Shaping a nanobody against a DUF3791 protein

The target is a DUF3791 domain-containing protein from Clostridia, possibly just one domain of it. The site is mostly helical and mixes hydrophobic side chains with polar ones, many of them acidic.

Target sequence: MINEKEMDFVVYCVENLANYINEDSVKVFDLLDENELIEGYILKFYDILHTQGKVWIVEDLVEQLEKSGCDEYVSK

Starting nanobody: QVQLVESGGGLVQAGGSLRLSCAASGFINGLYINWWYRQAPGKEREWVAAILSNHSFIWYADSVKGRFTISRDNAKNTVYLQMNSLKPEDTAVYYCNVRRMSYGGGGRDYWGQGTQVTVSA

Structure prediction before any mutation:
């Protein structure tokens, strides 16, 4: 069961990553979701991830996208 | 700015149904969550359903799961809450909300004025 804090965290991660890579937040959500990073990473590891700072989270998500072969979307 | 207007509340007998609407006016861009909350007299406001603006995720509180359905019509910029099998415990003022998170961690909440739902025994 996803809760309110987890839902807010997903939007927080997407908005901060979108700002970092200068992309539309809906496109960034779709990119993460296509690579199973919304449910399979952000939500799955919520208990650990939500305790980290903003810069750490954004850099970590860029790394996850790179591991998934999405280098062209995250190069900045 | 964004303005939210709820409608569709009223008085209904237990077991009945109502459909709430939340019409948004103004510009809403990007990723955000549309929420339905409710507040009974003397109680804290509680969330009951939510839908992500791209329709990817829908969430329900345990107390309404299986009875309430949230949906969104993007062409009308309107969110709906279909409430079936209503119980007296569902009596409350229902509020729609749009919540966004900005880059700086400060979010904006937009609230409607609420619509009363009363379920008689």
């Amino acid at each position: 069961m996803i809760n309110e804090k987890e839902m807010d965290f997903v939007v927080y991660c997407v908005e901060n990553l979108a700002n970092y890579i200068n992309e539309d937040s809906v496109k960034v959500f779709d990119l993460l979701d296509e690579n199973e990073l919304i449910e399979g990473y952000i939500l799955k590891f919520y208990d650990i991830l939500h305790t980290q700072g903003k810069v750490w989270i954004v850099e970590d998500l860029v790394e996850q996208l790179e591991k998934s072969g999405c280098d062209e979307y995250v190069s900045k | 700015q964004v303005q939210l207007v709820e409608s569709g509340g009223g008085l209904v007998q237990a077991g009945g149904s109502l459909r709430l609407s939340c019409a948004a006016s103004g510009f809403i861009n990007g990723l955000y969550i549309n929420w339905w909350y409710r507040q009974a007299p003397g109680k804290e406001r509680e969330w009951v359903a939510a839908i992500l603006s791209n329709h990817s995720f829908i969430w329900y509180a345990d107390s309404v799961k299986g009875r309430f359905t949230i949906s969104r019509d993007n062409a009308k910029n309107t969110v709906y809450l279909q409430m079936n099998s209503l119980k007296p415990e569902d009596t409350a003022v229902y509020y729609c909300n749009v919540r966004r998170m900005s880059y700086g961690g400060g979010g904006r909440d937009y609230w409607g004025q609420g619509t009363q739902v009363t379920v008689s025994a």

Every structure, gain and loss here is a computed estimate, not a measurement. Residues are numbered sequentially along each chain, without an antibody scheme. Changes are always in the binder, and each mutant is made from and compared with the baseline, the best design so far.

Q: The starting design has no reliable pose, so its contacts are unknown. What does G30F/W59Y/R99Y, one aromatic change in each CDR loop, do?

A: It gives a predicted loss. The pose remains uncertain, leaving no contacts to explain why.

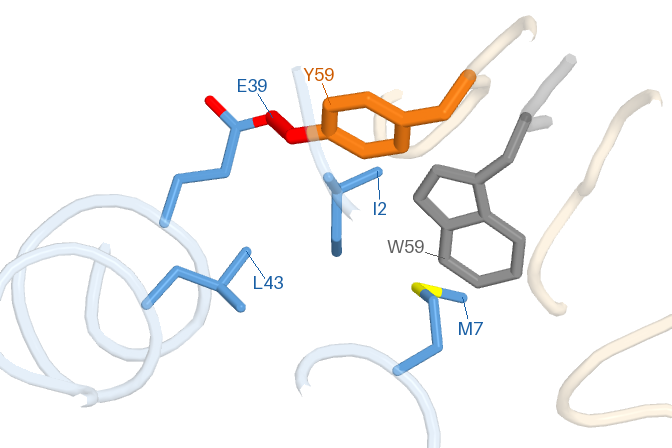
W59Y with target I2, M7, E39 and L43; close-ups show old side chains in gray, new ones in orange and target residues in blue. These views use one predicted model apiece and draw its polar contacts as dashes; the text counts only contacts that most of the models share.

Q: What about L31T/Y103Q, which puts smaller, polar residues in CDR1 and CDR3?

A: Again a predicted loss, with no settled pose to interpret.

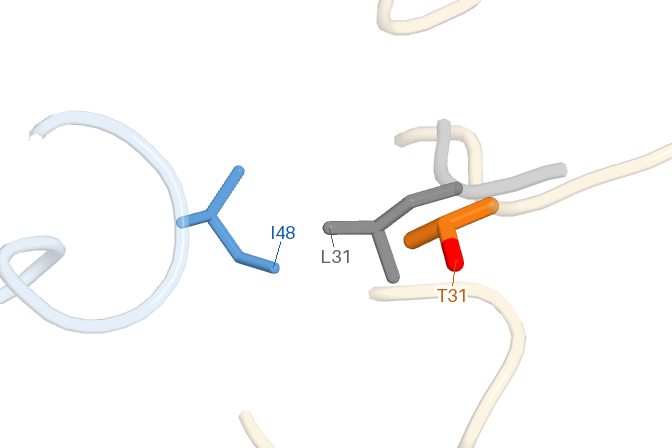
L31T with target I48, the old binder overlaid on the new pose.

Q: I33K/W59F adds a positive charge to CDR1 and shrinks a CDR2 ring. How does it fare?

A: A loss is predicted, and placement is still unclear. The starting design remains the baseline.

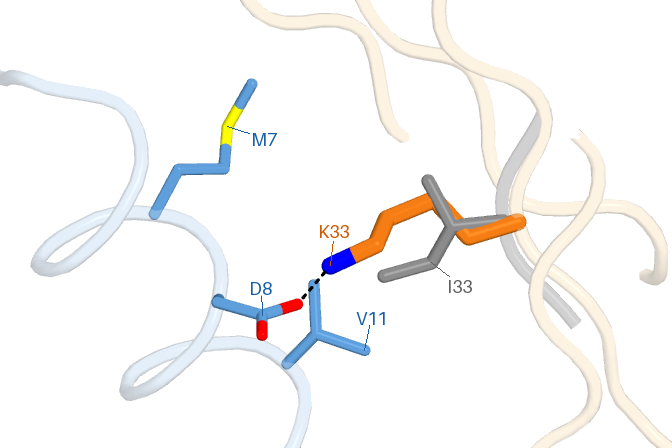
I33K with target M7, D8 and V11, the old binder overlaid on the new pose.

Q: What if all the changes fall in CDR3, as in M101V/Y103P/G107K?

A: This is a predicted gain and becomes the baseline. A credible pose appears: V101 rests against target D8, V11 and Y12, while P103 meets target E15 and N16, with a backbone hydrogen bond to the latter. K107 forms a salt bridge with target D8. Charge pairing and a stiffer loop may both help, though their shares cannot be separated.

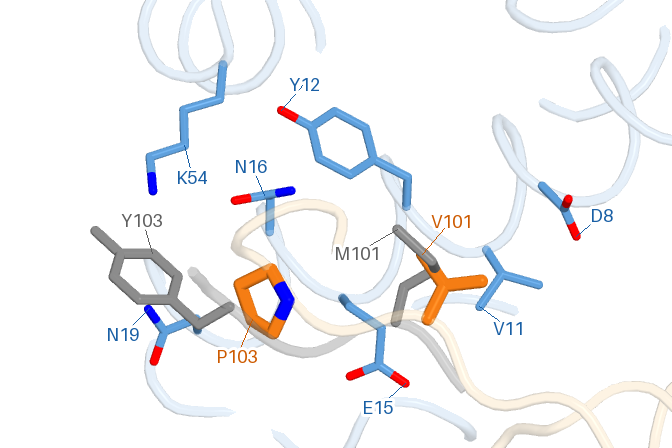
Y103P and M101V with target D8, V11, Y12, E15 and N16.

Q: In CDR2, F57 lies against target F29, I38 and E39. What follows from F57T?

A: A predicted gain, which is carried forward. Of those partners T57 keeps only F29, and contacts from S56 to target F29 and from the P103 packing surface to target N16 disappear. Perhaps a small polar residue suits this partly acidic spot better than a bulky ring.

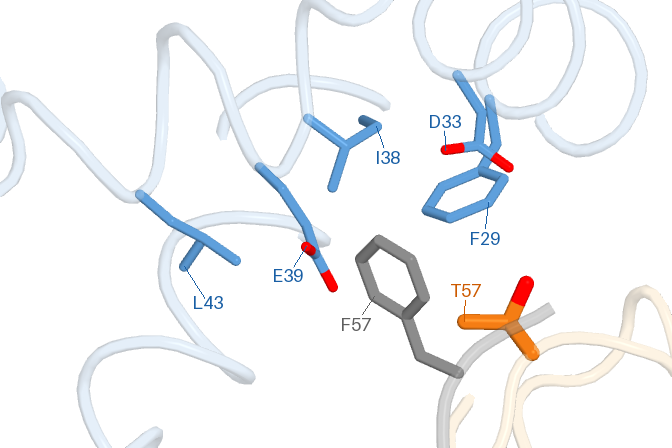
F57T with target F29, D33, I38 and E39.

Q: L52 and T57 in CDR2 both touch target F29. What does L52G/T57E do?

A: The predicted loss is large, and the pose becomes unreliable. Glycine removes a hydrophobic side chain and glutamate may be repelled by nearby target acids; either could be responsible.

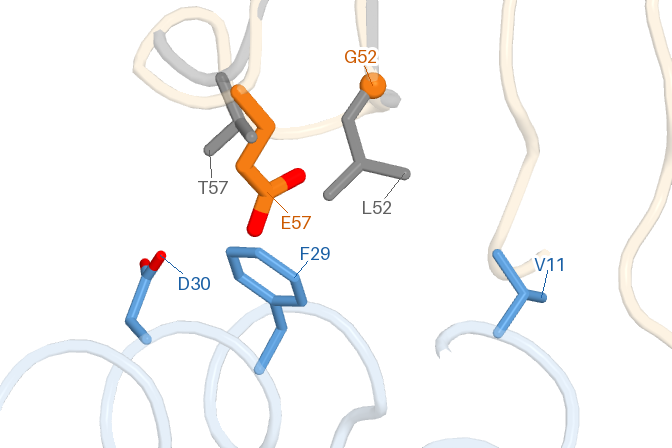
T57E and L52G, overlaid on the earlier pose, with target V11, F29 and D30.

Q: N54 touches target F29 and hydrogen-bonds to target D30, T57 touches the same ring, and I58 has no stable partner. How does the CDR2 mutant N54A/T57L/I58T compare?

A: It comes out as a predicted loss. A54 only grazes target V26, L57 stays on target F29, and T58 remains unengaged. H55 now reaches target F29, but L31 leaves target V26. The missing hydrogen bond is a plausible cause.

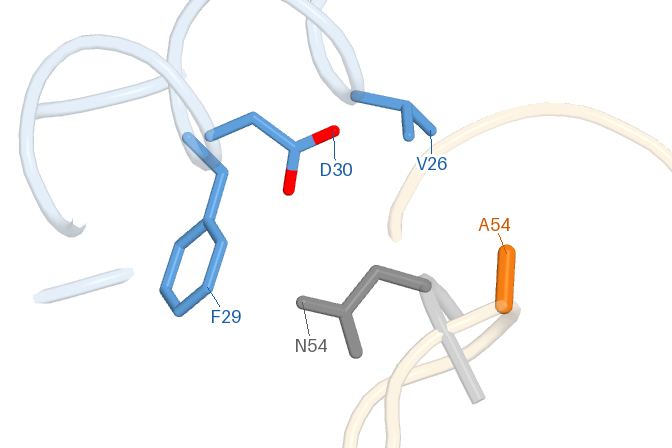
N54A with target V26, F29 and D30.

Q: L52V/H55G/T57L alters two CDR2 contacts with target F29 and a histidine with no lasting partner. Which way does it go?

A: Toward a predicted loss. V52 and L57 both hold target F29, and L57 extends to target I38 and E39, while L31 loses target V26. Leucine recreates the contacts of the earlier F57 and may share its drawback.

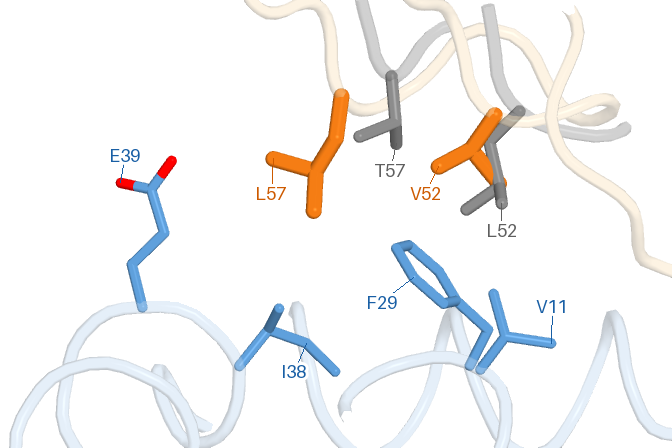
T57L and L52V with target V11, F29, I38 and E39.

Q: I33 in CDR1 sits against target M7 and V11, and L52 against target F29. What happens with I33L/L52F?

A: A large loss is predicted. L33 keeps the same partners and F52 adds target V10 and V11, but L31 slips off target V26. The bigger ring may crowd the patch it shares with L31.

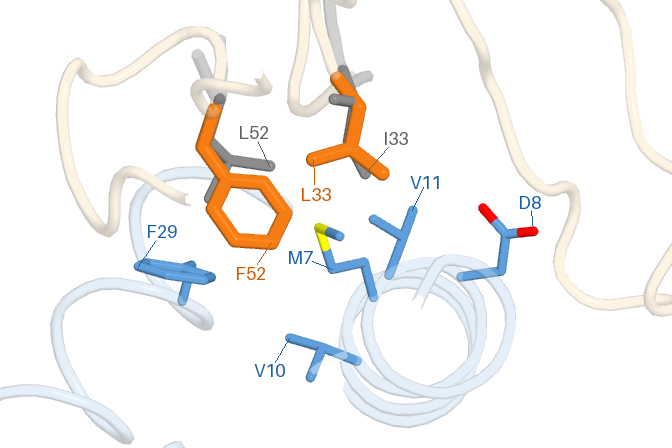
I33L and L52F with target M7, V10, V11 and F29.

Q: Suppose those same two residues shrink, and a CDR3 glycine with no regular contact turns acidic. What does I33V/L52V/G106D give?

A: A large predicted gain, and a new baseline. V33 just brushes target V11, V52 retains target F29, and D106 finds no stable partner. Elsewhere, L31 reaches target S25, T57 hydrogen-bonds to target D33, and W59 to target E39. Smaller side chains may let their neighbours settle better, but no single change can take the credit.

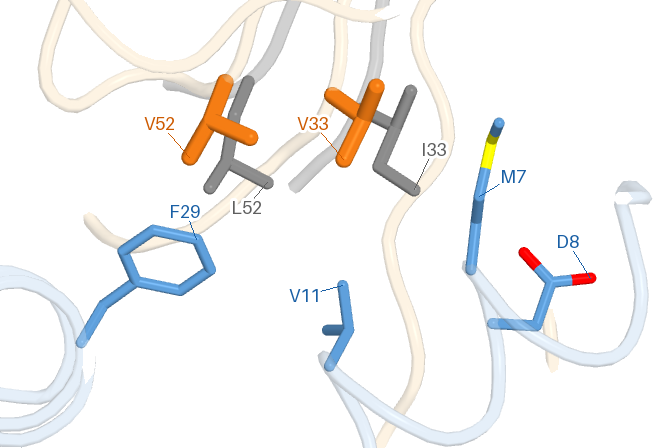
I33V and L52V with target M7, D8, V11 and F29.

Q: N54 and T57 now both touch target F29 while hydrogen-bonding to target D30 and D33, respectively. What does N54A/T57L do here?

A: The result is a predicted loss. A54 meets target V26 and L57 keeps target F29, but neither side chain can hydrogen-bond, which probably matters. W59 also loses its bond to target E39, and R99 its salt bridge to target D8.

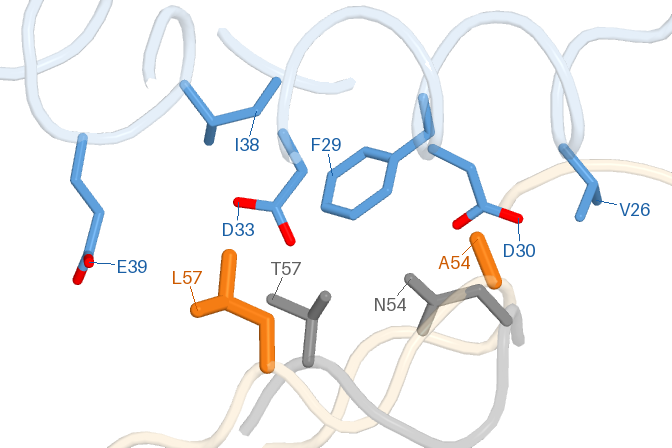
T57L and N54A with target V26, F29, D30 and D33.

Q: V52 and T57 contact target F29, T57 bonds to target D33, and K107 pairs with target D8. How about V52G/T57S/K107H?

A: It brings a large predicted loss and leaves no dependable pose, like the earlier mutant containing G52. Reduced packing may contribute, as may replacing lysine with mostly uncharged histidine.

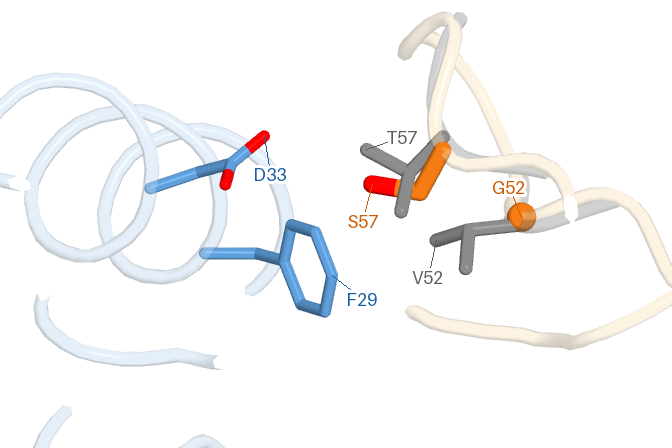
T57S and V52G, overlaid on the earlier pose, with target F29 and D33.

Q: L31 nestles among target V11, V14, S25 and F29, and K107 pairs with target D8. What comes of L31Y/K107R?

A: Another large predicted loss, with the binder no longer reliably placed. Arginine preserves the charge, so tyrosine overfilling the leucine's niche is the likelier cause, though it is not tested alone.

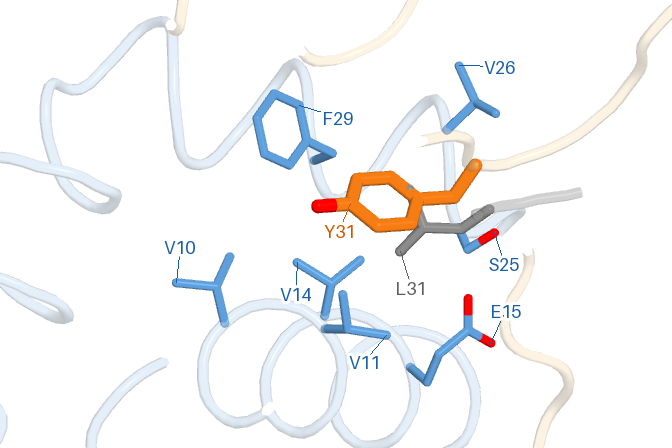
L31Y with target V11, V14, S25, V26 and F29.

Q: T57 bonds to target D33, and R99 bridges target E4 and D8. P103 touches target E15, with backbone bonds to target N16 and K54. What is the effect of T57N/R99D/P103F?

A: The mutant shows a large predicted loss. N57 preserves the threonine's contacts, and F103 spreads over target E15, N16 and N19 but loses the bond to target K54. L31 and framework W47 shed some packing. The main suspect is D99, which trades salt bridges for a negative charge beside target D8.

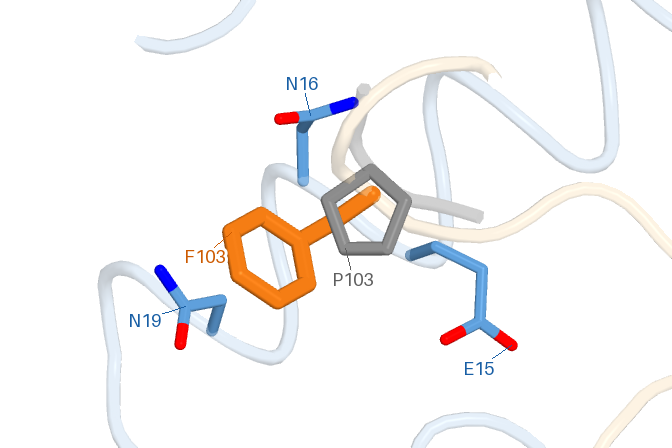
P103F with target E15, N16 and N19.

Q: W35 in CDR1 leans on target E4 and M7, while G104 in CDR3 skims target Y12 and K54. Where does W35F/G104D lead?

A: To a predicted gain, and both changes join the baseline. F35 keeps only target M7, and D104 forms a salt bridge with target K54. The new charge pair is a likely contributor, and the smaller ring may help too.

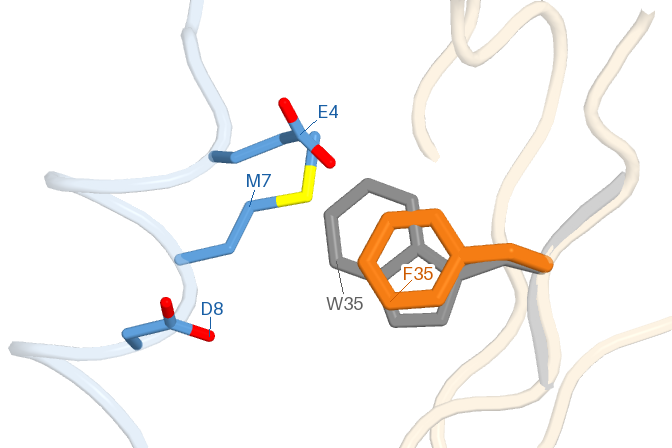
W35F with target E4, M7 and D8.

Q: N34 in CDR1 has no consistent partner, T57 engages target F29 and D33, and S102 in CDR3 grazes target Y12. How does N34T/T57L/S102T fare?

A: The predicted loss is large. T34 and T102 behave like their predecessors, while L57 exchanges the bond to target D33 for contact with target I38 and E39. L31 gains backbone bonds and R100 pairs with target E15, but L31 loses some packing and W59 its bond to target E39. The lost interactions apparently matter more.

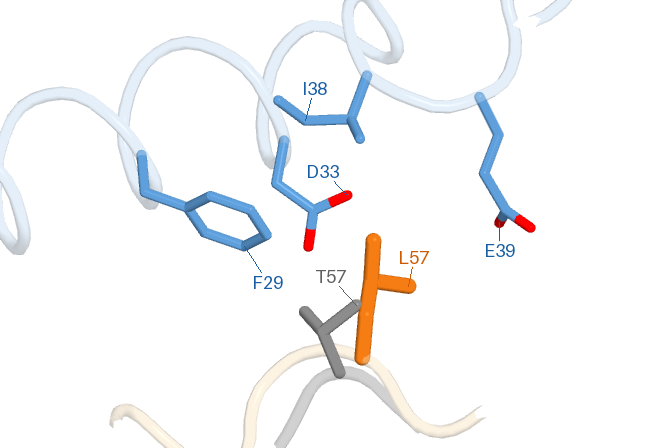
T57L with target F29, D33, I38 and E39.

Q: H55 in CDR2 makes no lasting contact with the target. What does H55G do alone?

A: The prediction is essentially unchanged, and the baseline keeps H55. G55 has no partner either, suggesting this side chain matters little.

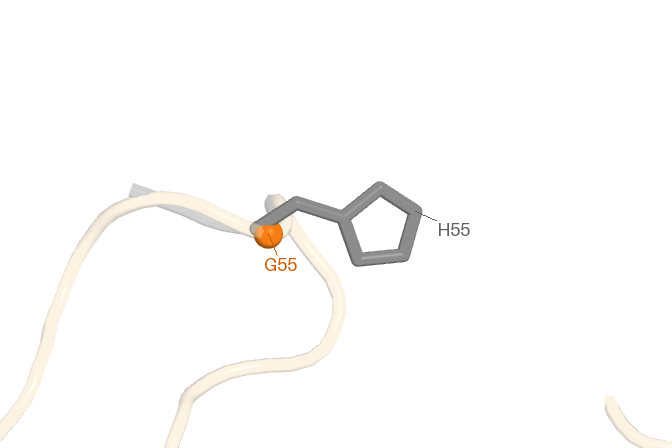
H55G, with no target residue near enough to draw.

Q: F35 touches target M7, and T57 engages target F29 and D33. What about F35W/T57L?

A: A large loss is predicted. W35 regains target E4, and L57 reaches target I38 and E39 but cannot bond to target D33. L31 leaves target S25 and V26, and W47 leaves target I2. The added bulk may shift the binder out of its seat.

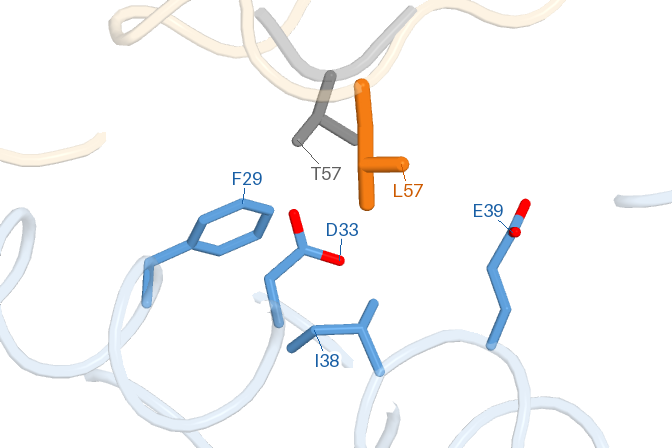
T57L with target F29, D33, I38 and E39.

Q: N54 lies against target F29 and bonds to target D30. What does N54Y do by itself?

A: It causes a large predicted loss. Y54 gives up both interactions for target V26, and contacts elsewhere rearrange. Together with the alanine mutants, this suggests the position needs a compact hydrogen-bonding side chain.

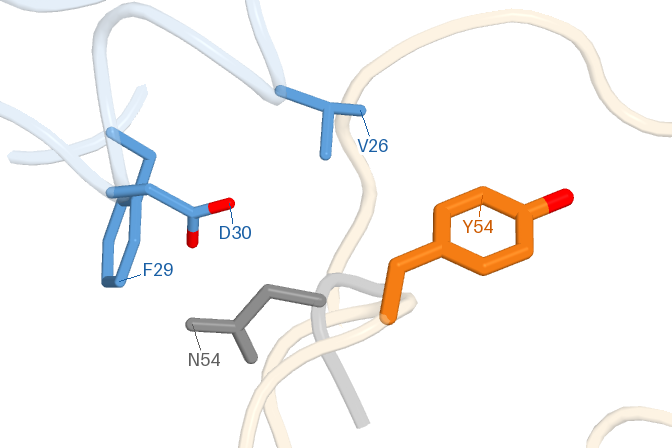
N54Y with target V26, F29 and D30.

The best design carries I33V/W35F/L52V/F57T/M101V/Y103P/G104D/G106D/G107K, a large predicted gain over the start, with a confidently modelled interface.

Final sequence: QVQLVESGGGLVQAGGSLRLSCAASGFINGLYVNFWYRQAPGKEREWVAAIVSNHSTIWYADSVKGRFTISRDNAKNTVYLQMNSLKPEDTAVYYCNVRRVSPDGDKRDYWGQGTQVTVSA

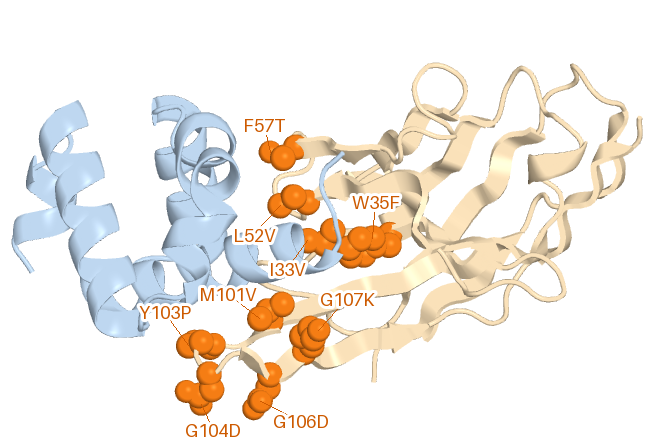
The final complex, with the target in pale blue, the binder in pale orange and side chains that differ from the start as orange spheres.

For this target, the predictions favor modestly sized hydrophobic residues: L31 among target V11, V14, S25, V26 and F29, V52 on target F29, and V101 on target V11 and Y12. Binder aromatics F35, W47 and W59 gather around target M7, while Y37 hydrogen-bonds to target E4 and W59 to target E39.

They also favor small polar residues at binder positions 54 and 57, bonding to target D30 and D33, and complementary charges in CDR3: R99 with target E4 and D8, K107 with target D8, and D104 with target K54. P103 adds backbone bonds to target N16 and K54.

They disfavor aromatic rings at binder positions 31, 52, 54 and 57, glycine at 52, leucine at 57 and an acid at 99, although only the rings at 54 and 57 are tested in isolation. Here a side chain that fits and finds its partner tends to do better than one that simply touches more of the target.